Side-chain replacements in a nanobody against a putative pterin-4-alpha-carbinolamine dehydratase

The target is a putative pterin-4-alpha-carbinolamine dehydratase: MSERLSEETRGPLLGPLFANGWAMVDGRDAIAKTFAFDNFVEAMGWMMRVAIWAEKWNHHPEWSNVYGKVAVVLTTHDVDGLSALDAKLARKMDSLC

The starting nanobody, numbered sequentially along its chain, is the first template: EVQLVESGGGVVQPGRSLRLSCAASGFRISDTTMSWVRQAPGKGLEWIGDISARGNTLYNPSLKSLVTISRDDSTNTLYLQMNSLRAEDTAIYYCAKYDDDDYSIDLLWGKGTLVTVSS

Structure prediction before any mutation:
Amino acid sequence: MSERLSEETRGPLLGPLFANGWAMVDGRDAIAKTFAFDNFVEAMGWMMRVAIWAEKWNHHPEWSNVYGKVAVVLTTHDVDGLSALDAKLARKMDSLC
Amino acid sequence: EVQLVESGGGVVQPGRSLRLSCAASGFRISDTTMSWVRQAPGKGLEWIGDISARGNTLYNPSLKSLVTISRDDSTNTLYLQMNSLRAEDTAIYYCAKYDDDDYSIDLLWGKGTLVTVSS
Repeated sequence: MSERLSEETRGPLLGPLFANGWAMVDGRDAIAKTFAFDNFVEAMGWMMRVAIWAEKWNHHPEWSNVYGKVAVVLTTHDVDGLSALDAKLARKMDSLC
Repeated sequence: EVQLVESGGGVVQPGRSLRLSCAASGFRISDTTMSWVRQAPGKGLEWIGDISARGNTLYNPSLKSLVTISRDDSTNTLYLQMNSLRAEDTAIYYCAKYDDDDYSIDLLWGKGTLVTVSS
């Protein structure tokens, strides 16, 4: 069962993501980042690699793709906010670039 | 058994520099992301920076000019160099290893080393 990140532990789990280009979404307990790739095929390839992990963890992003850009939002609807799975998937997205 | 032992803390005067060490055992620090985190009195945990398995560093933007993370793979030791110390840098400093399993992520850290910046 996912739990909402506590105020005490949010810093260590989210800090690295903020330093790596993630940001809070205004008005939501959610994080966002836009990934940029050289072309559509590269964006698609990255999205498919992410999808393998998203499906394995049963945790899927809110995302859209236009040409070489993929706009991503992560949050956990069951807890109406950020959970450890959001941080985990965000880290995986960054590592797969 | 994974163990992390921080050392090098103590009382230092403002404006001085200090280097902290973290001796790791039970795993190789070059195989995972390692972090430095601190907790000032009465405050929550603050992330200082990371060093990746490949050696790339990432820092808290508010601390970037004041800290440097490095490691020595031959001694399995992580370092935190801190410069221009101020009273607000008084904290317990922890090194940490990411513990990333199939359905969770967490940080494993040691007992910490106390740094007190005082005149």

Every structure and binding outcome described here is computed rather than measured.

If the binder takes on Leu58 to Gln in CDR2 and Ile105 to Leu in CDR3, its engagement with the target is predicted to be greatly impaired. In the template, Leu58 rests on the target's Pro16 and Ala19, and Ile105 on its Ala84, Lys88 and Arg91. The mutant has no reliable pose, though polar glutamine plausibly suits a proline and alanine patch poorly.

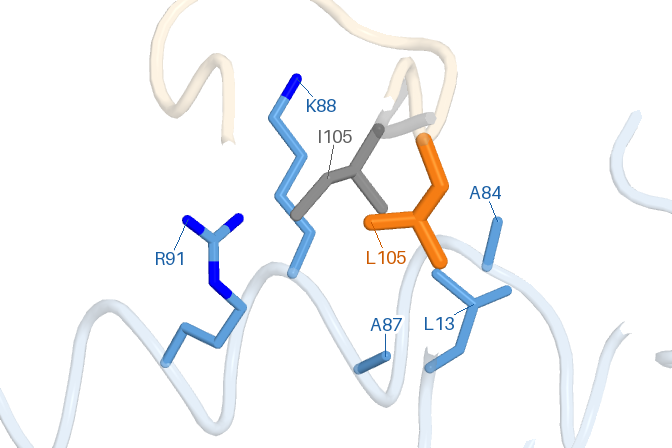
Ile105 to Leu near target Ala84, Lys88 and Arg91, with the old side chain gray, the new one orange and target residues blue. Each close-up shows one of several predicted models, with close polar atoms joined by dashes; the text follows the consensus of the predictions, so the two can differ.

Owing to Leu58 to Gln, Tyr98 to Trp and Ile105 to Leu, the modelled complex weakens. The template's Tyr98, in CDR3, lies against target Arg91. Adding tryptophan to the previous pair softens the loss, but the pose is too uncertain to show why.

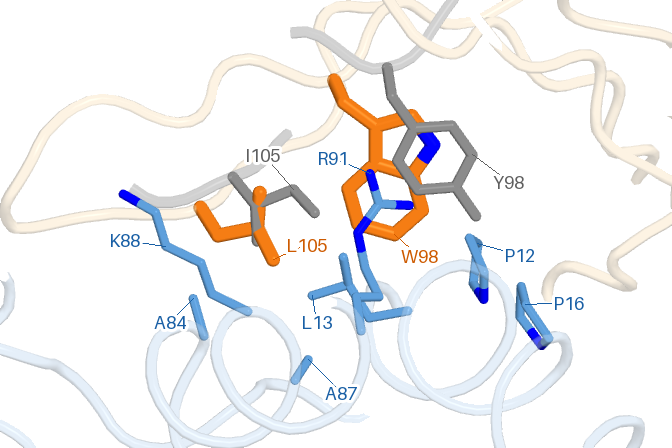
Ile105 to Leu and Tyr98 to Trp near target Leu13, Pro16, Lys88 and Arg91.

The model suggests that Leu58 to Lys with Ser104 to Thr leaves affinity far lower than before. The template's Ser104, in CDR3, makes a backbone hydrogen bond to target Lys88. The mutant cannot be placed with confidence, but a charge on the nonpolar patch beneath Leu58 may be costly.

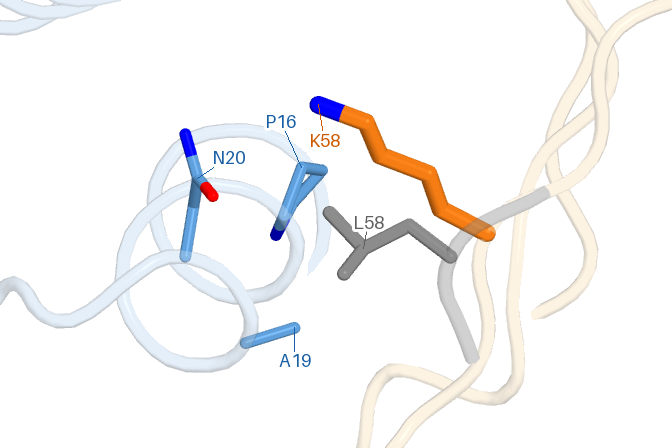
Leu58 to Lys near target Pro16, Ala19 and Asn20.

The mutant with Ser52 to Asn and Tyr98 to Trp is predicted to bind worse. Ser52, in CDR2, has no lasting target contact to lose, while tryptophan enlarges the ring that meets target Arg91. Without a dependable pose, the cause stays open.

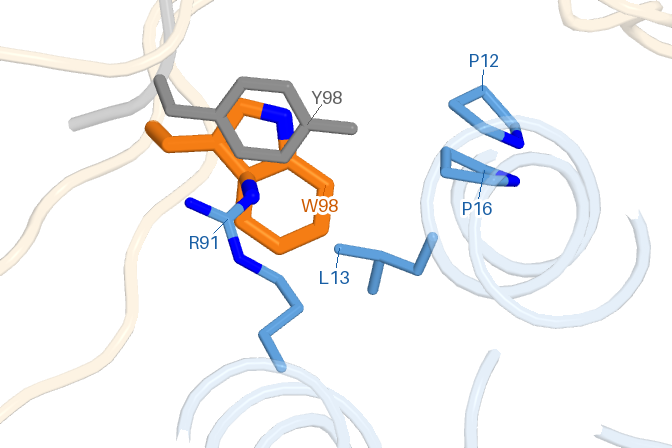
Tyr98 to Trp near target Pro12, Leu13, Pro16 and Arg91.

The mutant with Thr33 to Glu and Ile105 to Leu binds about equally, by prediction. Thr33, in CDR1, has no steady partner, whereas Glu33 forms a salt bridge with target Arg91. Leu105 trades the target's Ala84 for its Leu13 and Ala87. These plausible contacts bring no net gain, so the template stays.

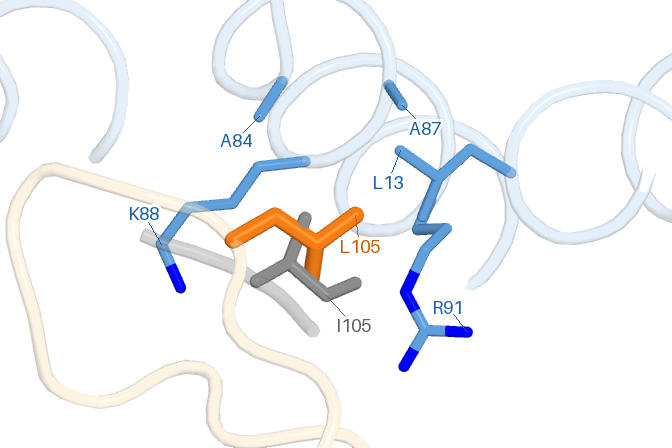
Ile105 to Leu near target Leu13, Ala84, Ala87, Lys88 and Arg91.

If the binder takes on Arg54 to Gly in CDR2 and Asp102 to Pro in CDR3, its engagement is expected to be impaired. Arg54 has no consistent target contact, but Asp102 pairs with target Lys56. Proline cannot make that salt bridge, and both replacements could alter loop shape, although no trustworthy pose emerges to check this.

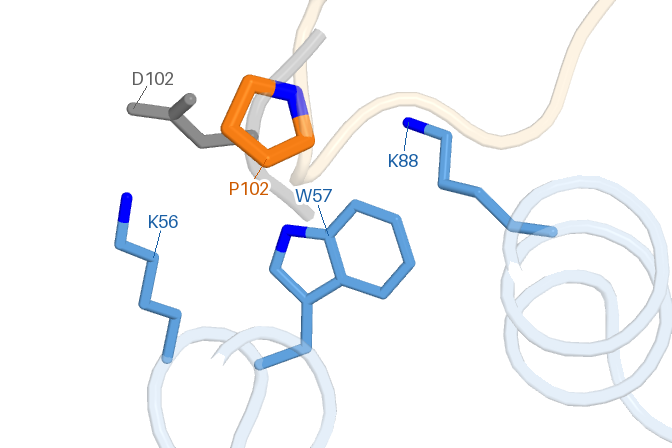
Asp102 to Pro near target Lys56, Trp57 and Lys88.

Owing to Asp50 to Ser and Leu58 to Val, both in CDR2, the predicted complex strengthens. Asp50 presses on target Pro16, which Ser50 only grazes, and Val58 sits on target Phe18 and Ala19. The binder's Tyr98 now packs against target Leu13 and Pro16 and hydrogen bonds to the Leu13 backbone, although its Asp100 loses a salt bridge to target Lys88. Smaller, uncharged side chains may let this largely nonpolar helix settle closer. This mutant becomes the template.

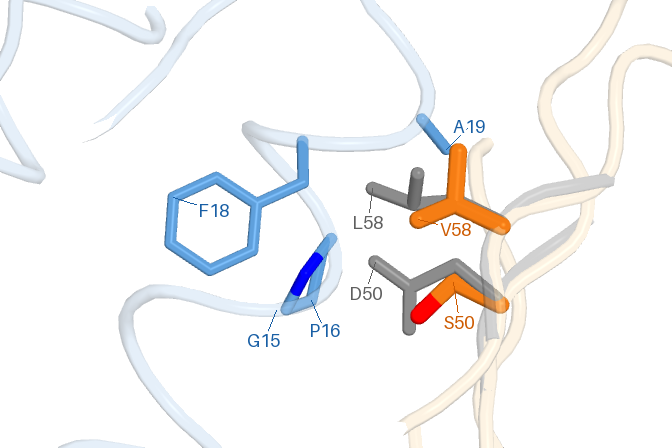
Leu58 to Val and Asp50 to Ser near target Gly15, Pro16, Phe18 and Ala19, with the old binder laid onto the new pose.

The model suggests that Thr33 to Glu with Tyr98 to Trp lowers affinity. In the new template, Thr33 touches target Pro16 and hydrogen bonds to target Asn20. Glu33 gives up both for a salt bridge to target Arg91, while Trp98 lacks tyrosine's hydrogen bond and its Pro16 contact. These losses apparently outweigh the new charge pairing.

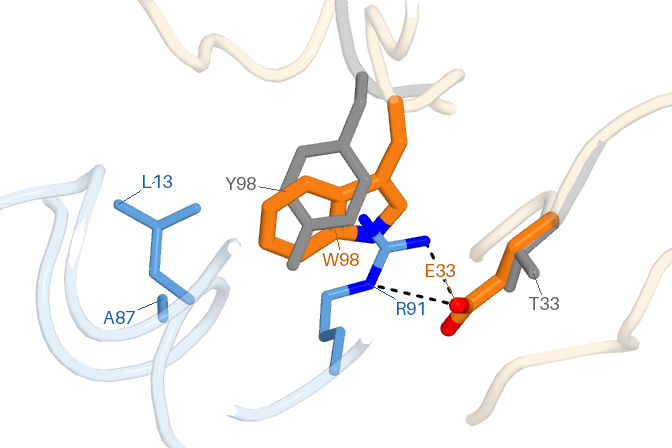
Tyr98 to Trp and Thr33 to Glu, superposed near target Leu13, Ala87 and Arg91.

The mutant with Thr33 to Glu and Ile105 to Leu is computed to bind worse. Glu33 again turns to target Arg91, and Leu105 keeps no stable contact where isoleucine meets target Ala84 and Lys88. The same pair is neutral in the starting design, perhaps because Thr33 has nothing to give up there.

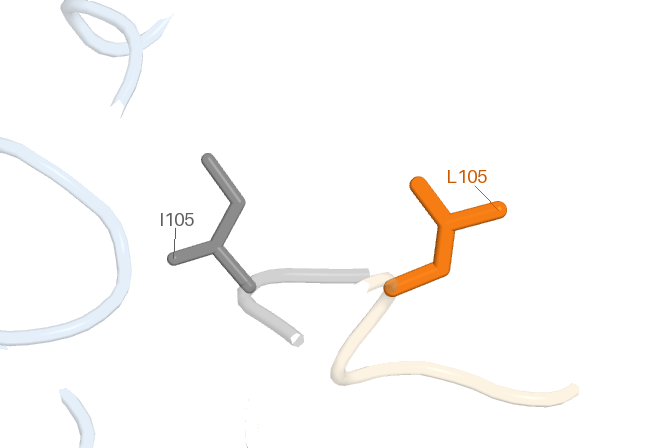
Ile105 to Leu, superposed, with no target residue near enough to draw.

The mutant combining Thr33 to Glu, Tyr98 to Trp and Ile105 to Leu binds worse, according to the model. Trp98 lies on target Pro12, Leu13 and Arg91, and Leu105 on target Leu13, Ala87 and Lys88. This packing and the Glu33 salt bridge seem not to repay the hydrogen bonds and Pro16 contacts lost with Thr33 and Tyr98.

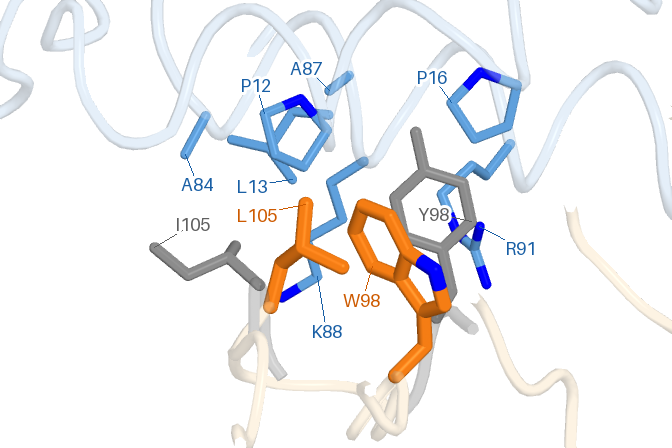
Tyr98 to Trp and Ile105 to Leu near target Pro12, Leu13, Ala87 and Arg91.

If the binder takes on Ser50 to Asp, Val58 to Lys and Tyr98 to Trp, its predicted engagement is severely impaired. No pose is convincing. Two charges replace neutral side chains facing the target's Gly15 to Ala19 stretch, which may explain the loss and agrees with the earlier Lys58 mutant.

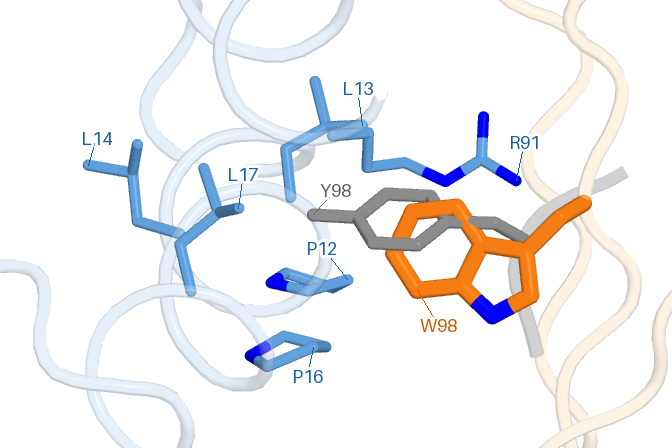
Tyr98 to Trp near target Leu13, Pro16, Leu17 and Arg91.

Owing to Tyr98 to Trp, Ile105 to Leu and Asp106 to Ser, all in CDR3, the modelled complex strengthens. Trp98 forgoes the hydrogen bond but covers target Pro16, Leu17 and Arg91, while Leu105 fits against the nonpolar target residues Leu13, Ala84 and Ala87. Binder position 106 has no steady contact before or after, so any contribution is probably indirect. Keeping Thr33 or removing the Asp106 charge may be why this Trp98 and Leu105 pairing fares differently. All three replacements enter the template.

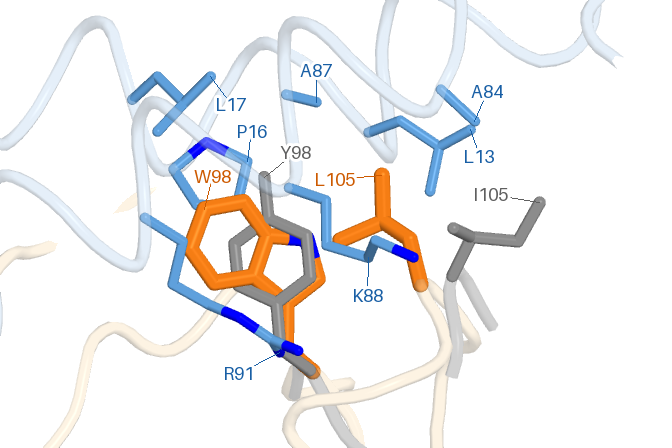
Tyr98 to Trp and Ile105 to Leu near target Leu13, Pro16, Leu17, Ala87 and Arg91.

The model suggests that Thr33 to Glu with Asp102 to Glu leaves affinity far higher than before. The pose shifts, and Glu33 leaves target Pro16 and Asn20 to pair with Arg91. Asp102, by now paired with target Lys92, gives way to a longer glutamate that bridges to target Lys56 and makes a backbone hydrogen bond to target Trp57. The binder's framework Leu45 gains a backbone-to-backbone hydrogen bond with target Glu8 and packing on Thr9 and Pro12, while contacts with target Gly11, Phe18 and Ala19 are shed elsewhere. The extra reach of Glu102 may permit a pose in which Glu33 pays off, though their effects cannot be separated. Both join the template.

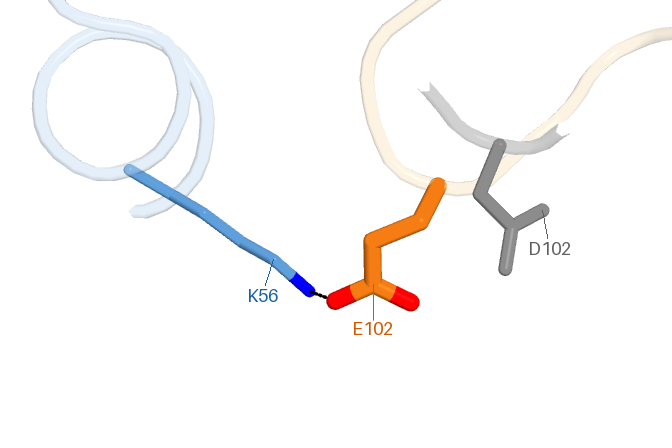
Asp102 to Glu, superposed near target Lys56.

The mutant with Glu33 to Thr and Asp100 to Asn is expected to bind worse. Thr33 returns to target Pro16 and Asn20. Asp100, in CDR3, bridges to target Lys88 and Arg91, but neutral Asn100 merely brushes Arg91. The binder's Leu45 also loses its new contacts, suggesting that the two acids together help hold the shifted pose.

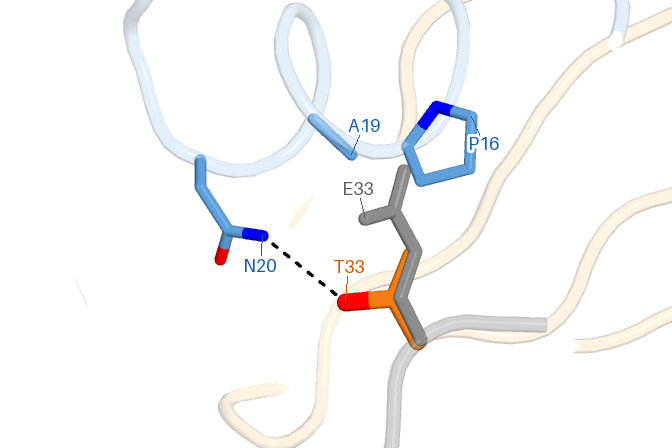
Glu33 to Thr, superposed near target Pro16, Ala19 and Asn20.

The mutant with Tyr59 to Val, Glu102 to Gln and Tyr103 to Glu binds far worse, by prediction. Tyr59, in CDR2, has only a glancing contact with target Ala19 to lose. Glu102 and Tyr103 both engage target Lys56 and Trp57, whereas their replacements make only backbone hydrogen bonds to target Lys88. Moving the acid one place along CDR3 apparently restores neither the salt bridge nor the aromatic packing.

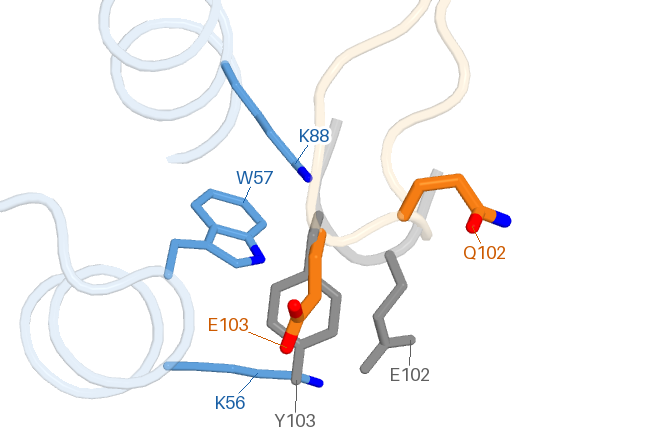
Tyr103 to Glu and Glu102 to Gln near target Lys56, Trp57 and Lys88.

If the binder takes on Glu33 to Ile and Trp98 to Tyr, its computed engagement is greatly impaired. Ile33 touches target Pro16 but cannot form the salt bridge to Arg91. Tyr98 keeps tryptophan's packing partners and regains its hydrogen bond to target Leu13, yet the binder's Leu45 lets go of target Glu8 and Thr9. The missing acid is a likely cause, though the smaller ring may contribute.

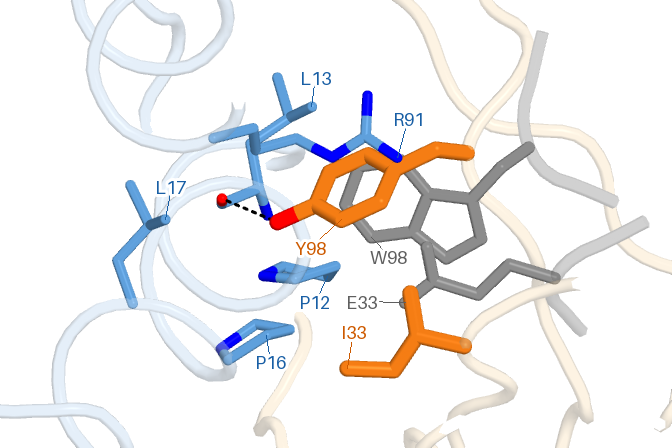
Trp98 to Tyr and Glu33 to Ile near target Leu13, Pro16 and Arg91.

Owing to Ser104 to Leu and Leu105 to Thr, the predicted complex weakens sharply. The template's Leu105 nestles among target Leu13, Ala87, Lys88 and Arg91. Smaller, polar threonine may fill that space poorly, and bulk at position 104 may disturb the backbone bond to Lys88, but no reliable pose is available to confirm either idea.

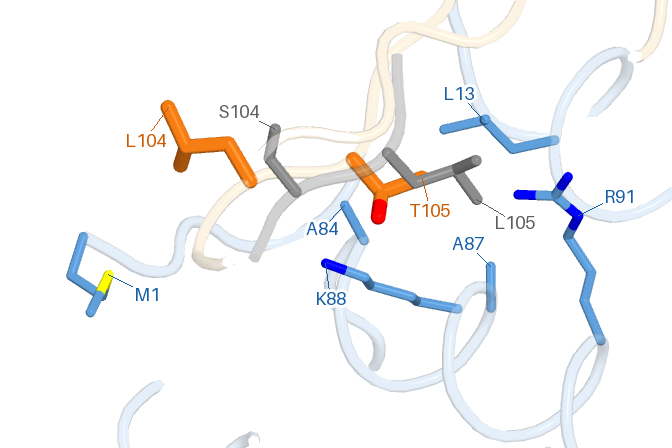
Leu105 to Thr and Ser104 to Leu near target Leu13, Ala87, Lys88 and Arg91.

The model suggests that Tyr103 to Leu with Ser104 to Gln leaves affinity much lower. Leu103 makes a backbone hydrogen bond to target Lys88 but abandons the ring's packing on target Lys56 and Trp57. Gln104 scarcely reaches Lys88, and the binder's Leu45 again parts from target Glu8 and Thr9. This stretch of CDR3 seems to need an aromatic ring followed by a small residue.

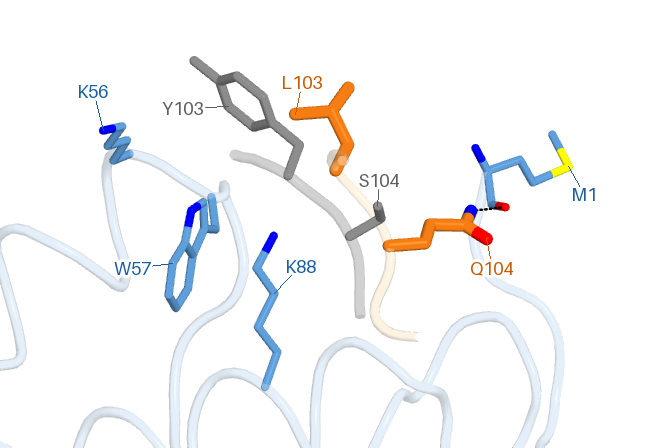
Tyr103 to Leu and Ser104 to Gln near target Lys56, Trp57 and Lys88.

The mutant with Glu33 to Lys and Asp101 to Tyr is predicted to bind far worse. Lys33 loses the salt bridge to target Arg91 and only skims Asn20. In CDR3, the backbone hydrogen bond from position 101 moves from target Lys88 to Arg91. Removing two acids and adding a base probably suits this positively charged surface badly.

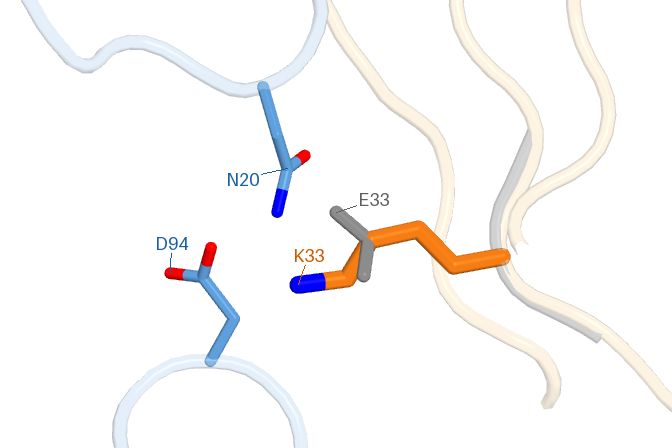
Glu33 to Lys, superposed near target Asn20 and Asp94.

The best design overall carries Thr33 to Glu, Asp50 to Ser, Leu58 to Val, Tyr98 to Trp, Asp102 to Glu, Ile105 to Leu and Asp106 to Ser. It has a confidently modelled interface and is predicted to bind far better than the starting nanobody.

Its sequence is: EVQLVESGGGVVQPGRSLRLSCAASGFRISDTEMSWVRQAPGKGLEWIGSISARGNTVYNPSLKSLVTISRDDSTNTLYLQMNSLRAEDTAIYYCAKWDDDEYSLSLLWGKGTLVTVSS

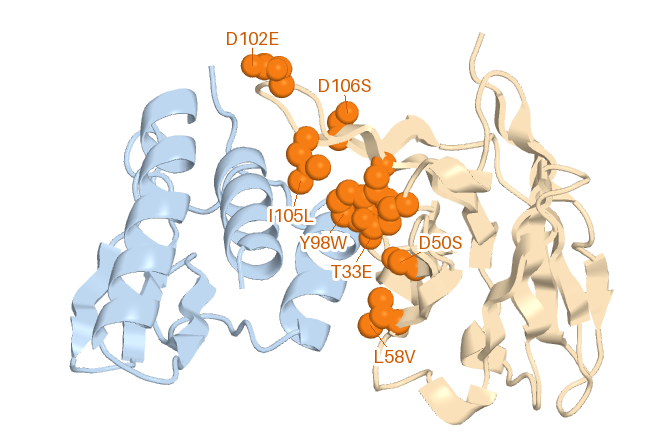
The whole final complex, with the target pale blue, the binder pale orange and side chains that differ from the start as orange spheres.

The predictions favor a binder that meets the target's basic residues with acids: Glu33 for Arg91, Asp100 for Lys88 and Arg91, and Glu102 for Lys56. They also favor large nonpolar or aromatic side chains in CDR3, with Trp98 on target Leu13, Pro16 and Arg91, Tyr103 on target Lys56 and Trp57, and Leu105 on target Leu13 and Ala87. Asp101 and a small Ser104 supply backbone bonds to target Lys88. The binder's Val37, Leu45, Trp47 and Leu107 cover the target's Glu8 to Ala19 stretch, beside which small, neutral residues at binder positions 50 and 58 fare best.

The predictions disfavor glutamine or lysine at binder position 58, bulk at 104, a polar residue at 105, and loss of the Tyr103 ring or the interface acids. Because the replacements come in groups, these preferences are inferences about combinations. Glu33, Trp98 and Leu105 each appear in mutants with weaker predicted binding too, so each is best judged together with its neighbors and the pose they produce.